Designing a minibinder against a bacterial FMN reductase-like protein

How can a small protein grip a surface where exposed leucines and glycine-rich loops lie beside histidines and side chains of both charges? Nonpolar groups favor burial, while polar groups need new partners when they give up water. That was the problem posed by our target, a bacterial NADPH-dependent FMN reductase-like domain-containing protein.

Target sequence: MPQRPALAVITASTRDGRFGPVVADWFSARAEEHGAFAVRRVDLADPALDFPAAVDSADAFAVVTPEYNHGYPGPLKEAVDSVHTGWIAKPVGFVSYGGLSGGLRAVEQLRVVFAELHAVTVRDTVSFHGAHVQFREGRAQDADPAAKKLLTTLHWWASALVPVRGSYPA

Starting minibinder: QKVDFDPYDFASEEEAQRVFADVLKEVADGNIDFLEEFDDDEIRALLEYAKEQGNEEAQRLLEEYLRR

Co-folded model of the target and the binder:
């Protein structure tokens, strides 16, 4: 049977008390229930992480990111920049949040970064306004349809690109 | 002064008011550790919303938090 493509769920925040792992746990569970991907957790705060190897081995990405000061976290930019070719011809989706914002401005800035790296970003996103309260009150499941749509689209792109990305024109 | 919701990318004013109210209730209940994920501008917007709503407990806690 063909292997499922690998999805790297990247936790982009690294500071103490961060909420990223909660959101990443939620999205990873949605991805496991969806069933289309072999799900891999990639936590930028993990000191043992070989991030370039994690990127190289993945077929698709879900970037779980807060919005800090209208932007994405500095450590995420450094991690993304540490990998030159592992992004090429791979789809990237976003799961974003903020304190009050949904993190969509951080997402739009990241689309430009990934375009430079020859990745394709998926139009649909998962976004949480007031994420802490939504998760504490058990309302994260209201985003289940958005997660399903994102995962379905990510899988479509990954399935289309895996067979051909070795021939991507540089 | 009325809080401007536009900077926070809400889909509607109704959604914005709901989210602000939910967050403000959590603050008024004394749970403020989650504010570490908030930008300072967001905390100030919450404070202005607390003043608009007459939520004196949330106002007090947010003012104290901003002095940290």
């Amino acid at each position: 049977m063909p292997q499922r493509p690998a999805l790297a769920v990247i936790t982009a925040s690294t500071r103490d008390g961060r909420f990223g792992p909660v959101v990443a746990d939620w999205f990873s569970a949605r991805a496991e229930e969806h069933g289309a991907f072999a799900v891999r957790r990639v936590d930028l705060a993990d000191p043992a992480l070989d991030f370039p190897a994690a990127v190289d081995s993945a077929d698709a990405f879900a970037v779980v990111t807060p919005e800090y000061n209208h932007g994405y976290p500095g450590p995420l930019k450094e991690a993304v920049d540490s990998v030159h070719t592992g992004w090429i011809a791979k789809p990237v989706g976003f799961v974003s949040y903020g304190g009050l914002s949904g993190g969509l401005r951080a997402v739009e800035q990241l689309r430009v970064v990934f375009a430079e790296l020859h990745a394709v970003t998926v139009r649909d996103t998962v976004s949480f306004h007031g994420a802490h309260v939504q998760f504490r009150e058990g309302r994260a499941q209201d985003a289940d349809p958005a997660a399903k749509k994102l995962l379905t689209t990510l899988h479509w792109w990954a399935s289309a690109l895996v067979p051909v990305r070795g021939s991507y024109p540089a | 002064q009325k809080v401007d919701f536009d900077p926070y990318d809400f889909a509607s004013e109704e959604e914005a008011q709901r989210v602000f109210a939910d967050v403000l209730k959590e603050v008024a209940d004394g749970n403020i550790d989650f504010l570490e994920e908030f930008d300072d501008d967001e905390i100030r917007a919450l404070l202005e919303y607390a003043k608009e709503q007459g939520n004196e407990e949330a106002q007090r806690l947010l003012e104290e938090y901003l002095r940290r």

All structures and outcomes were computed rather than measured, with each effect drawn from comparing predicted interfaces.

1. Versus the starting design, Y8F+V23E was predicted to bind worse. The binder's loop residue Tyr8 had rested on target Leu100 and Ser101, and Val23, in its first helix, had also touched that leucine. The variant had no reliable placement, so either the missing hydroxyl or the new charge could have been responsible.

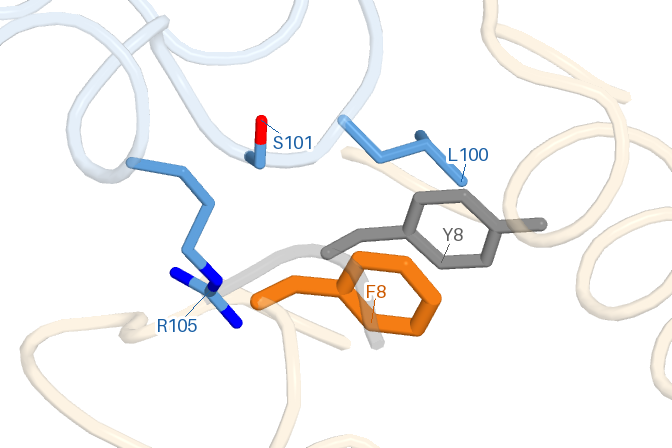
Y8F is shown near target Leu100, Ser101 and Arg105, with the old side chain gray, the new one orange and target residues blue. Each close-up shows one of several predicted models, with close polar atoms joined by dashes; the discussion ignores those that don't recur across predictions.

2. I called D9H+E42F a heavy loser for predicted binding. Binder loop residue Asp9 had hydrogen-bonded to target Gly102, Leu104 and His129, and third-helix Glu42 to the target backbone at Leu100 and Ser101. Carboxylates suit backbone amides, which may explain why no convincing complex emerged without them.

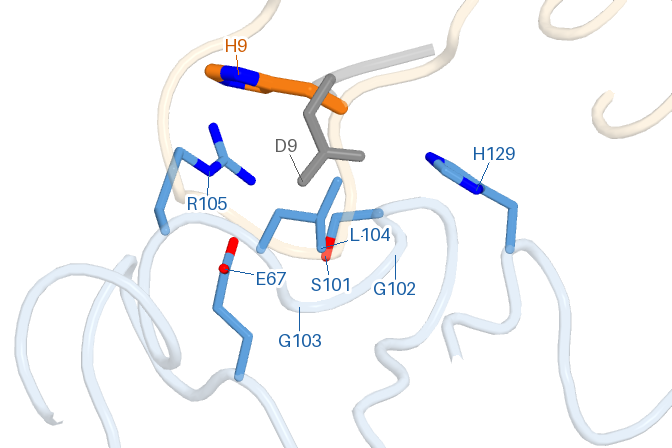
D9H is overlaid on the earlier pose, near target Gly102, Leu104 and His129.

3. With D39K+L46Q, predicted affinity worsened sharply. Binder loop residue Asp39 had met target Tyr68 and Asn69, while third-helix Leu46 had leaned on target Leu100. A charge was reversed and a nonpolar contact turned polar at once, and the uncertain structure could not separate their effects.

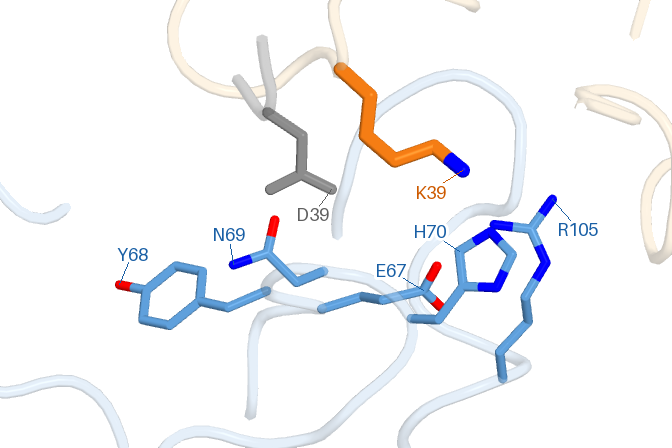
D39K is shown near target Tyr68 and Asn69.

4. The D29Q variant was compared with the starting design, and its modelled binding was judged about equivalent. Neither side chain at this first-helix position held a steady contact. Binder Val23 and Glu26 lost their packing on target Leu100 and Val133 at no apparent cost, and the replacement was not kept.

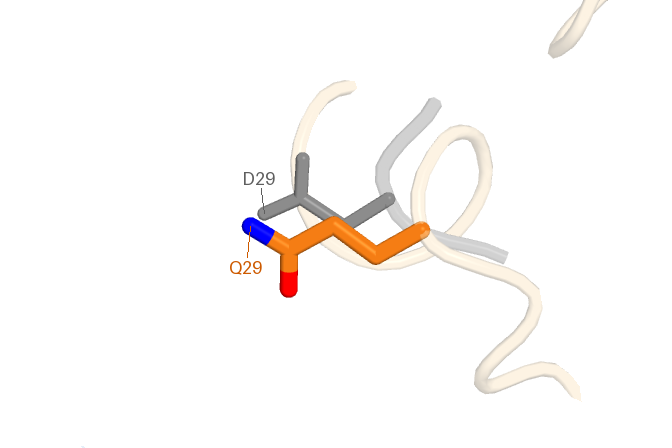
D29Q is shown with no target residue close enough to draw.

5. According to the prediction, V23E+D39E bound worse than the starting design, with no trustworthy pose. Once again a carboxylate replaced the binder valine beside target Leu100, a plausible penalty. But lengthening binder Asp39 could also have upset its hydrogen bond to the backbone of target Asn69.

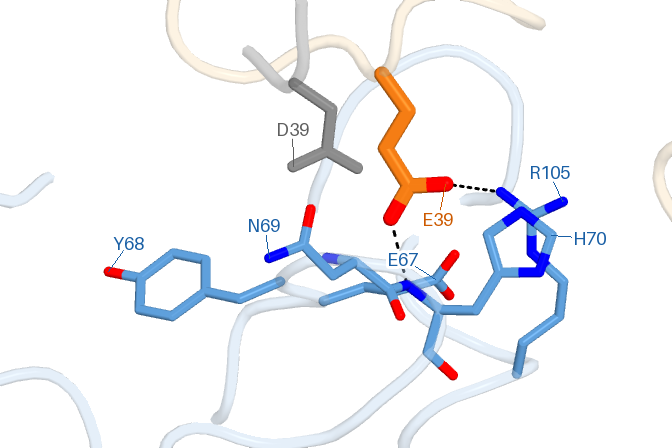
D39E is shown near target Tyr68, Asn69 and His70.

6. Versus the best design so far, E37L+E42G was predicted to bind far worse. Glu37, in the binder's second helix, had hydrogen-bonded to target Phe19 and Tyr68. A leucine side chain cannot do that, and glycine offered nothing to replace binder Glu42 against the target backbone. Either loss might explain why the variant found no settled position.

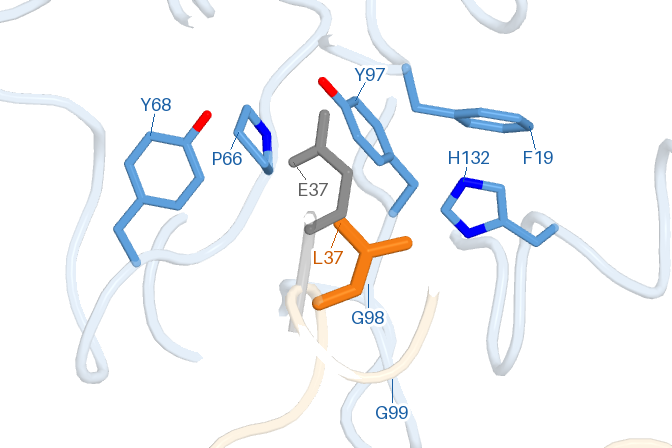
E37L is shown near target Phe19, Tyr68 and His132.

7. I counted F34R+F38A as a large loss for modelled binding. Binder Phe34, in the second helix, had lain against target His132, and Phe38, in the following loop, had covered target Gly99 and Leu100. Removing both rings probably cost buried surface, although the new structure was too uncertain to show it.

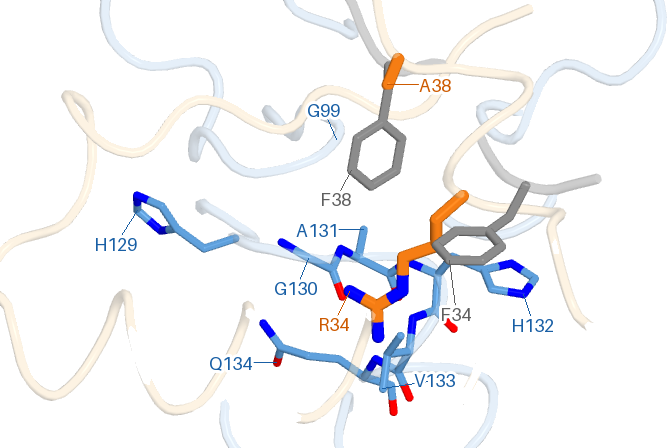
F34R+F38A is overlaid on the earlier pose, near target Gly99, His132 and Val133.

8. With P7V, predicted affinity was roughly maintained. This binder loop position hydrogen-bonded to target Arg105 through its backbone, which valine did too. Some packing shifted elsewhere, and the starting design stayed the best so far.

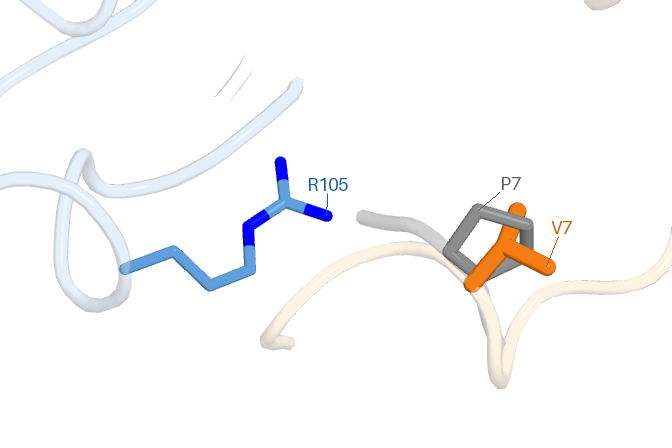
P7V is shown beside target Arg105.

9. When E26K+E42R was set against the starting design, its computed binding was judged far worse. Binder Glu26, in the first helix, had formed a salt bridge with target Arg136, and binder Glu42 had accepted backbone hydrogen bonds. Positive side chains could presumably fill neither role, and no dependable complex was found.

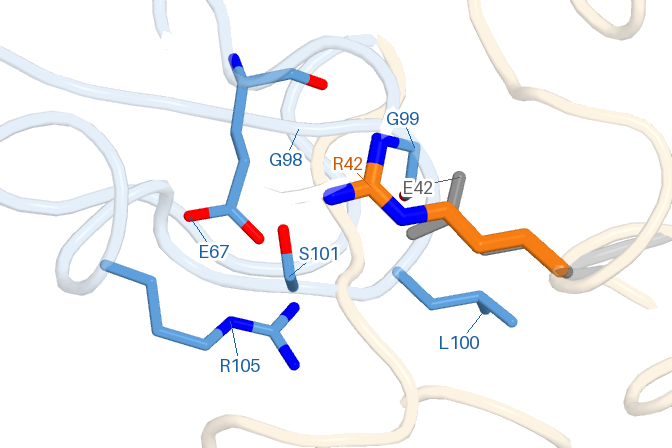
E42R is overlaid on the earlier pose, near target Leu100, Ser101 and Arg105.

10. According to the prediction, D9E+F38D bound worse than the best design so far. The longer acid may have misfitted the hydrogen bonds of binder Asp9, while a charge replaced the ring covering target Leu100. With the placement unresolved, both explanations remained inferences.

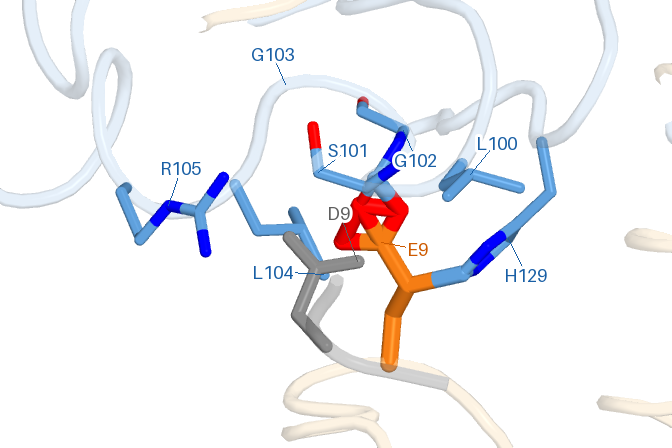
D9E is shown near target Gly102, Leu104 and His129.

11. Versus the starting design, D22H was expected to bind far worse. Binder Asp22, in the first helix, had made a salt bridge with target Arg139, despite lying near target Glu137. This single replacement left no credible pose, suggesting that the attraction mattered more than the repulsion.

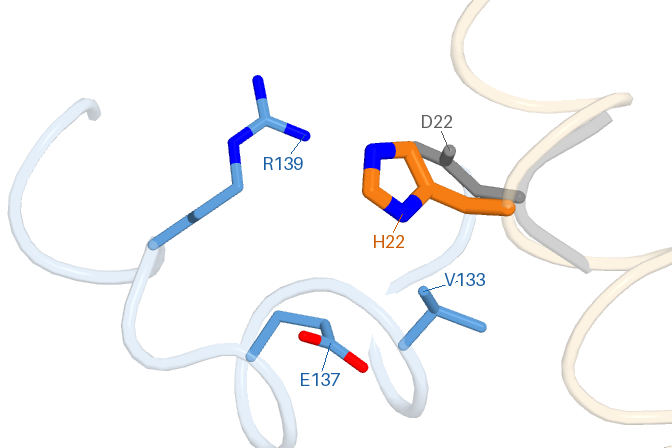
D22H is shown near target Val133, Glu137 and Arg139.

12. I called D9K+F34A a loser for predicted binding. The binder gave up both an acid that had bonded to the target backbone and the ring against target His132. Lysine might have suited nearby target Glu67, but the variant could not be placed reliably enough to tell.

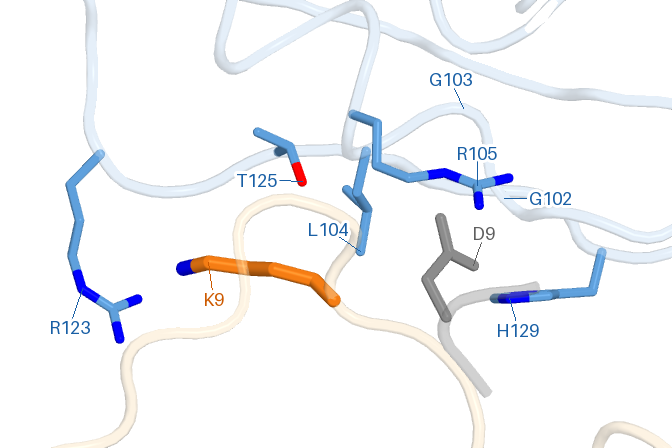
D9K is overlaid on the earlier pose, near target Leu104, Arg105 and His129.

13. With D9Y, predicted affinity improved, giving a new best design so far. Tyrosine surrendered the aspartate's hydrogen bonds but settled against target Leu104 and Arg105, and it removed a negative charge near target Glu67. Elsewhere, binder Arg18 and Asp22 gained packing on target Arg139, while binder Pro7 lost its backbone bond. Aromatic packing and reduced repulsion apparently outweighed the lost polar contacts.

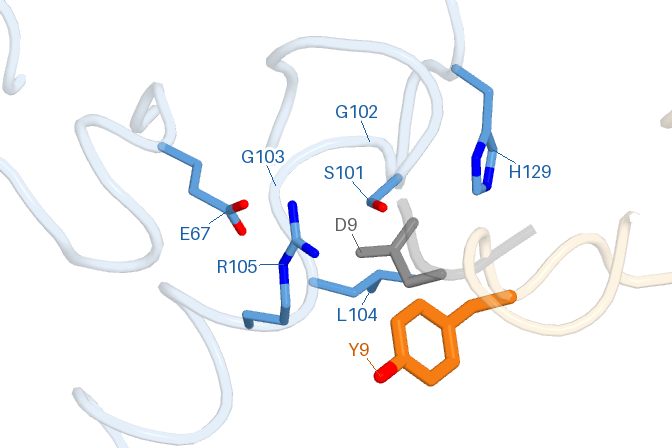
D9Y is shown near target Glu67, Leu104 and Arg105.

14. P7K+E26Q was compared with the D9Y design, and its modelled binding was judged better, so both replacements were kept. Binder Lys7, like the proline, only grazed target Ser101. Binder Gln26 stayed on target Val133 and exchanged a salt bridge for hydrogen bonds to both target Arg136 and Glu137. A neutral amide plausibly suited those opposite charges, though it was never tested alone. Binder Asp33 also gained a salt bridge to target Arg136.

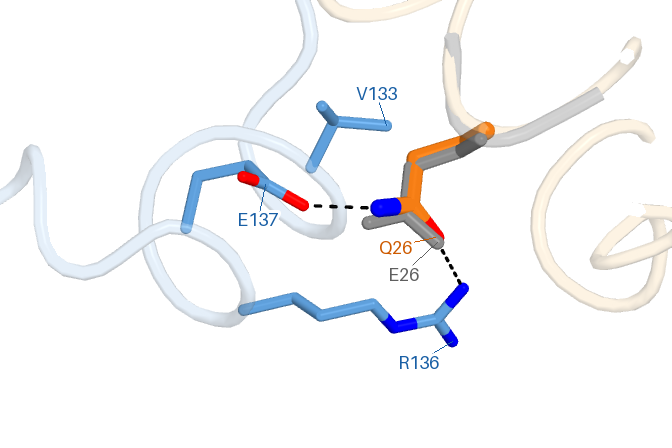
E26Q is shown near target Val133, Arg136 and Glu137.

15. According to the prediction, Y8F alone bound worse than the best design so far. Phenylalanine preserved both the packing on target Leu100 and the backbone hydrogen bond to target His129. The hydroxyl seemed to matter, but the contacts did not reveal why.

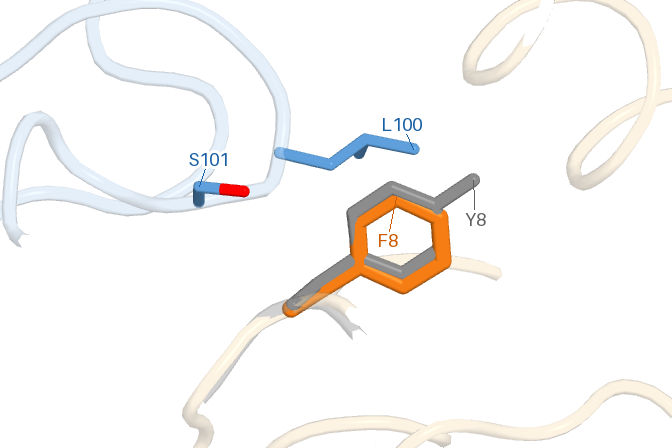
Y8F is shown beside target Leu100 and Ser101.

16. Versus the best design so far, E42W was predicted to bind far worse, and its position on the target became uncertain. Binder Glu42 had nestled against target Gly99 and Leu100, bonding to the latter's backbone. A bulky indole probably could neither fit there nor replace that hydrogen bond.

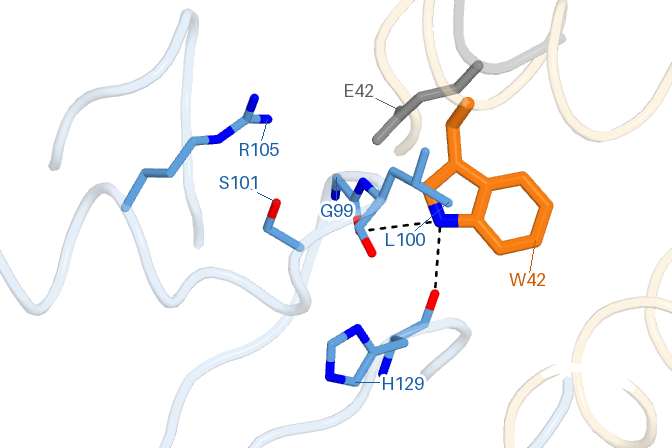
E42W is shown near target Gly99, Leu100 and Ser101.

17. I called E15H+E42D a winner for predicted binding, and both replacements were carried forward. In the binder's first helix, His15 lay against target His129, which glutamate had only brushed. The shorter binder Asp42 kept the packing and backbone hydrogen bond at target Leu100, and binder Arg18 gained a salt bridge with target Asp142. Neither replacement could be credited separately.

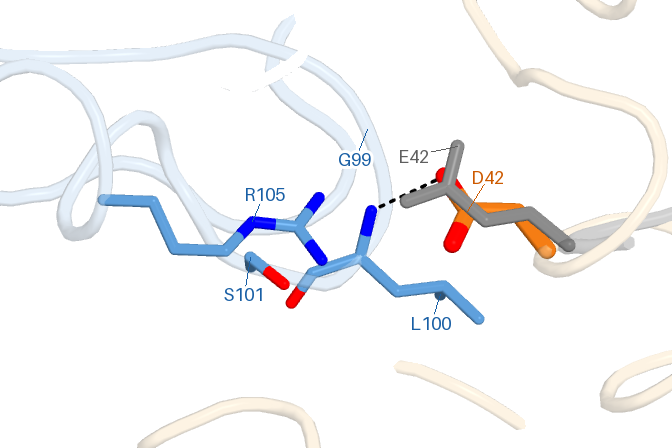
E42D is shown near target Gly99, Leu100 and Ser101.

18. With Y8R, predicted affinity worsened greatly. Binder Tyr8 had touched target Leu100, Ser101 and His129, whereas arginine held no lasting contact. Binder Tyr9 and Phe10 took over some of those interactions, apparently not enough, and the salt bridge to target Asp142 disappeared.

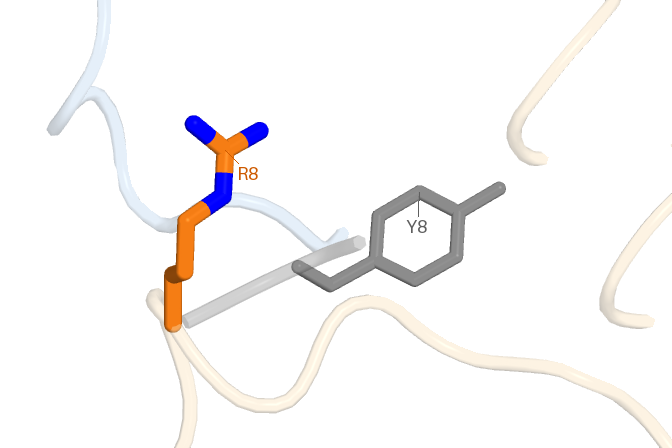
Y8R is shown with the old binder laid onto the new pose and no target residue close enough to draw.

19. L46D was weighed against the best design so far, and its computed binding was judged far worse. Binder Leu46 had pressed against target Leu100, which aspartate scarcely reached. A new salt bridge from binder Lys25 to target Glu137 seemingly could not repay the lost nonpolar contact.

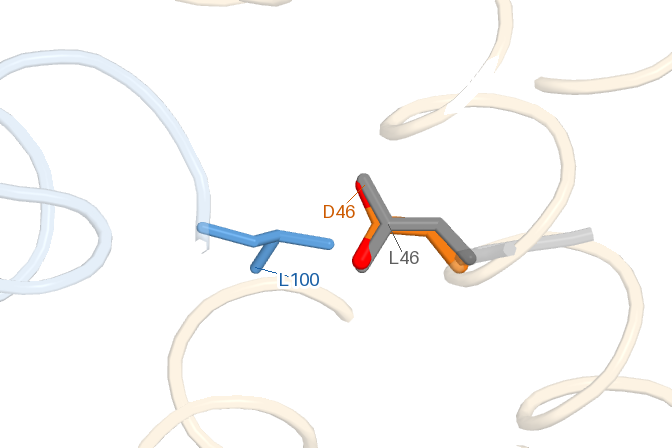
L46D is shown beside target Leu100.

The best design overall came from trial 17 and carried P7K+D9Y+E15H+E26Q+E42D. It was predicted to bind far better than the start, with a confidently modelled interface.

Final sequence: QKVDFDKYYFASEEHAQRVFADVLKQVADGNIDFLEEFDDDDIRALLEYAKEQGNEEAQRLLEEYLRR

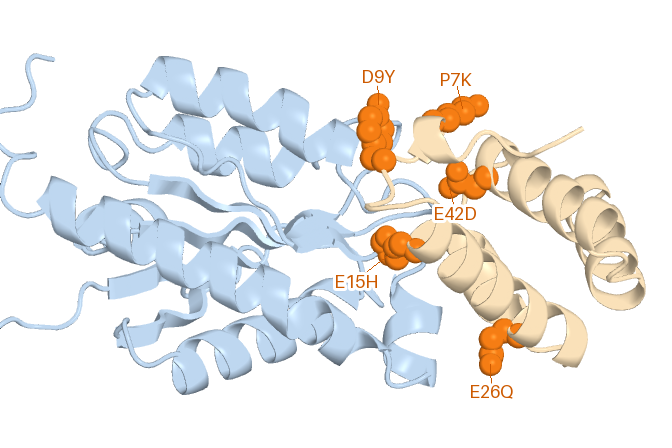
The final complex is shown with the target pale blue, the binder pale orange and the side chains that differ from the start as orange spheres.

So what did this target want? The predictions favored a nonpolar cradle around target Leu100, built from binder Tyr8, Phe20, Phe38 and Leu46, with single replacements supporting tyrosine at 8 and leucine at 46. They also favored an acid at binder position 42 to meet the target backbone, tyrosine at 9 against target Leu104 and Arg105, and aspartate at 22 facing target Arg139. Binder Gln26 and His15 looked useful, though each arrived with a partner, and binder Val23, Phe34 and Glu37 finished against target His132 or Val133.

The predictions argued against charges at binder positions 8 and 46, removing the Tyr8 hydroxyl, and giving up the acid at 22 or 42. On the weaker evidence of paired replacements, they also discouraged an acid at 23 and the loss of the rings at 34 and 38.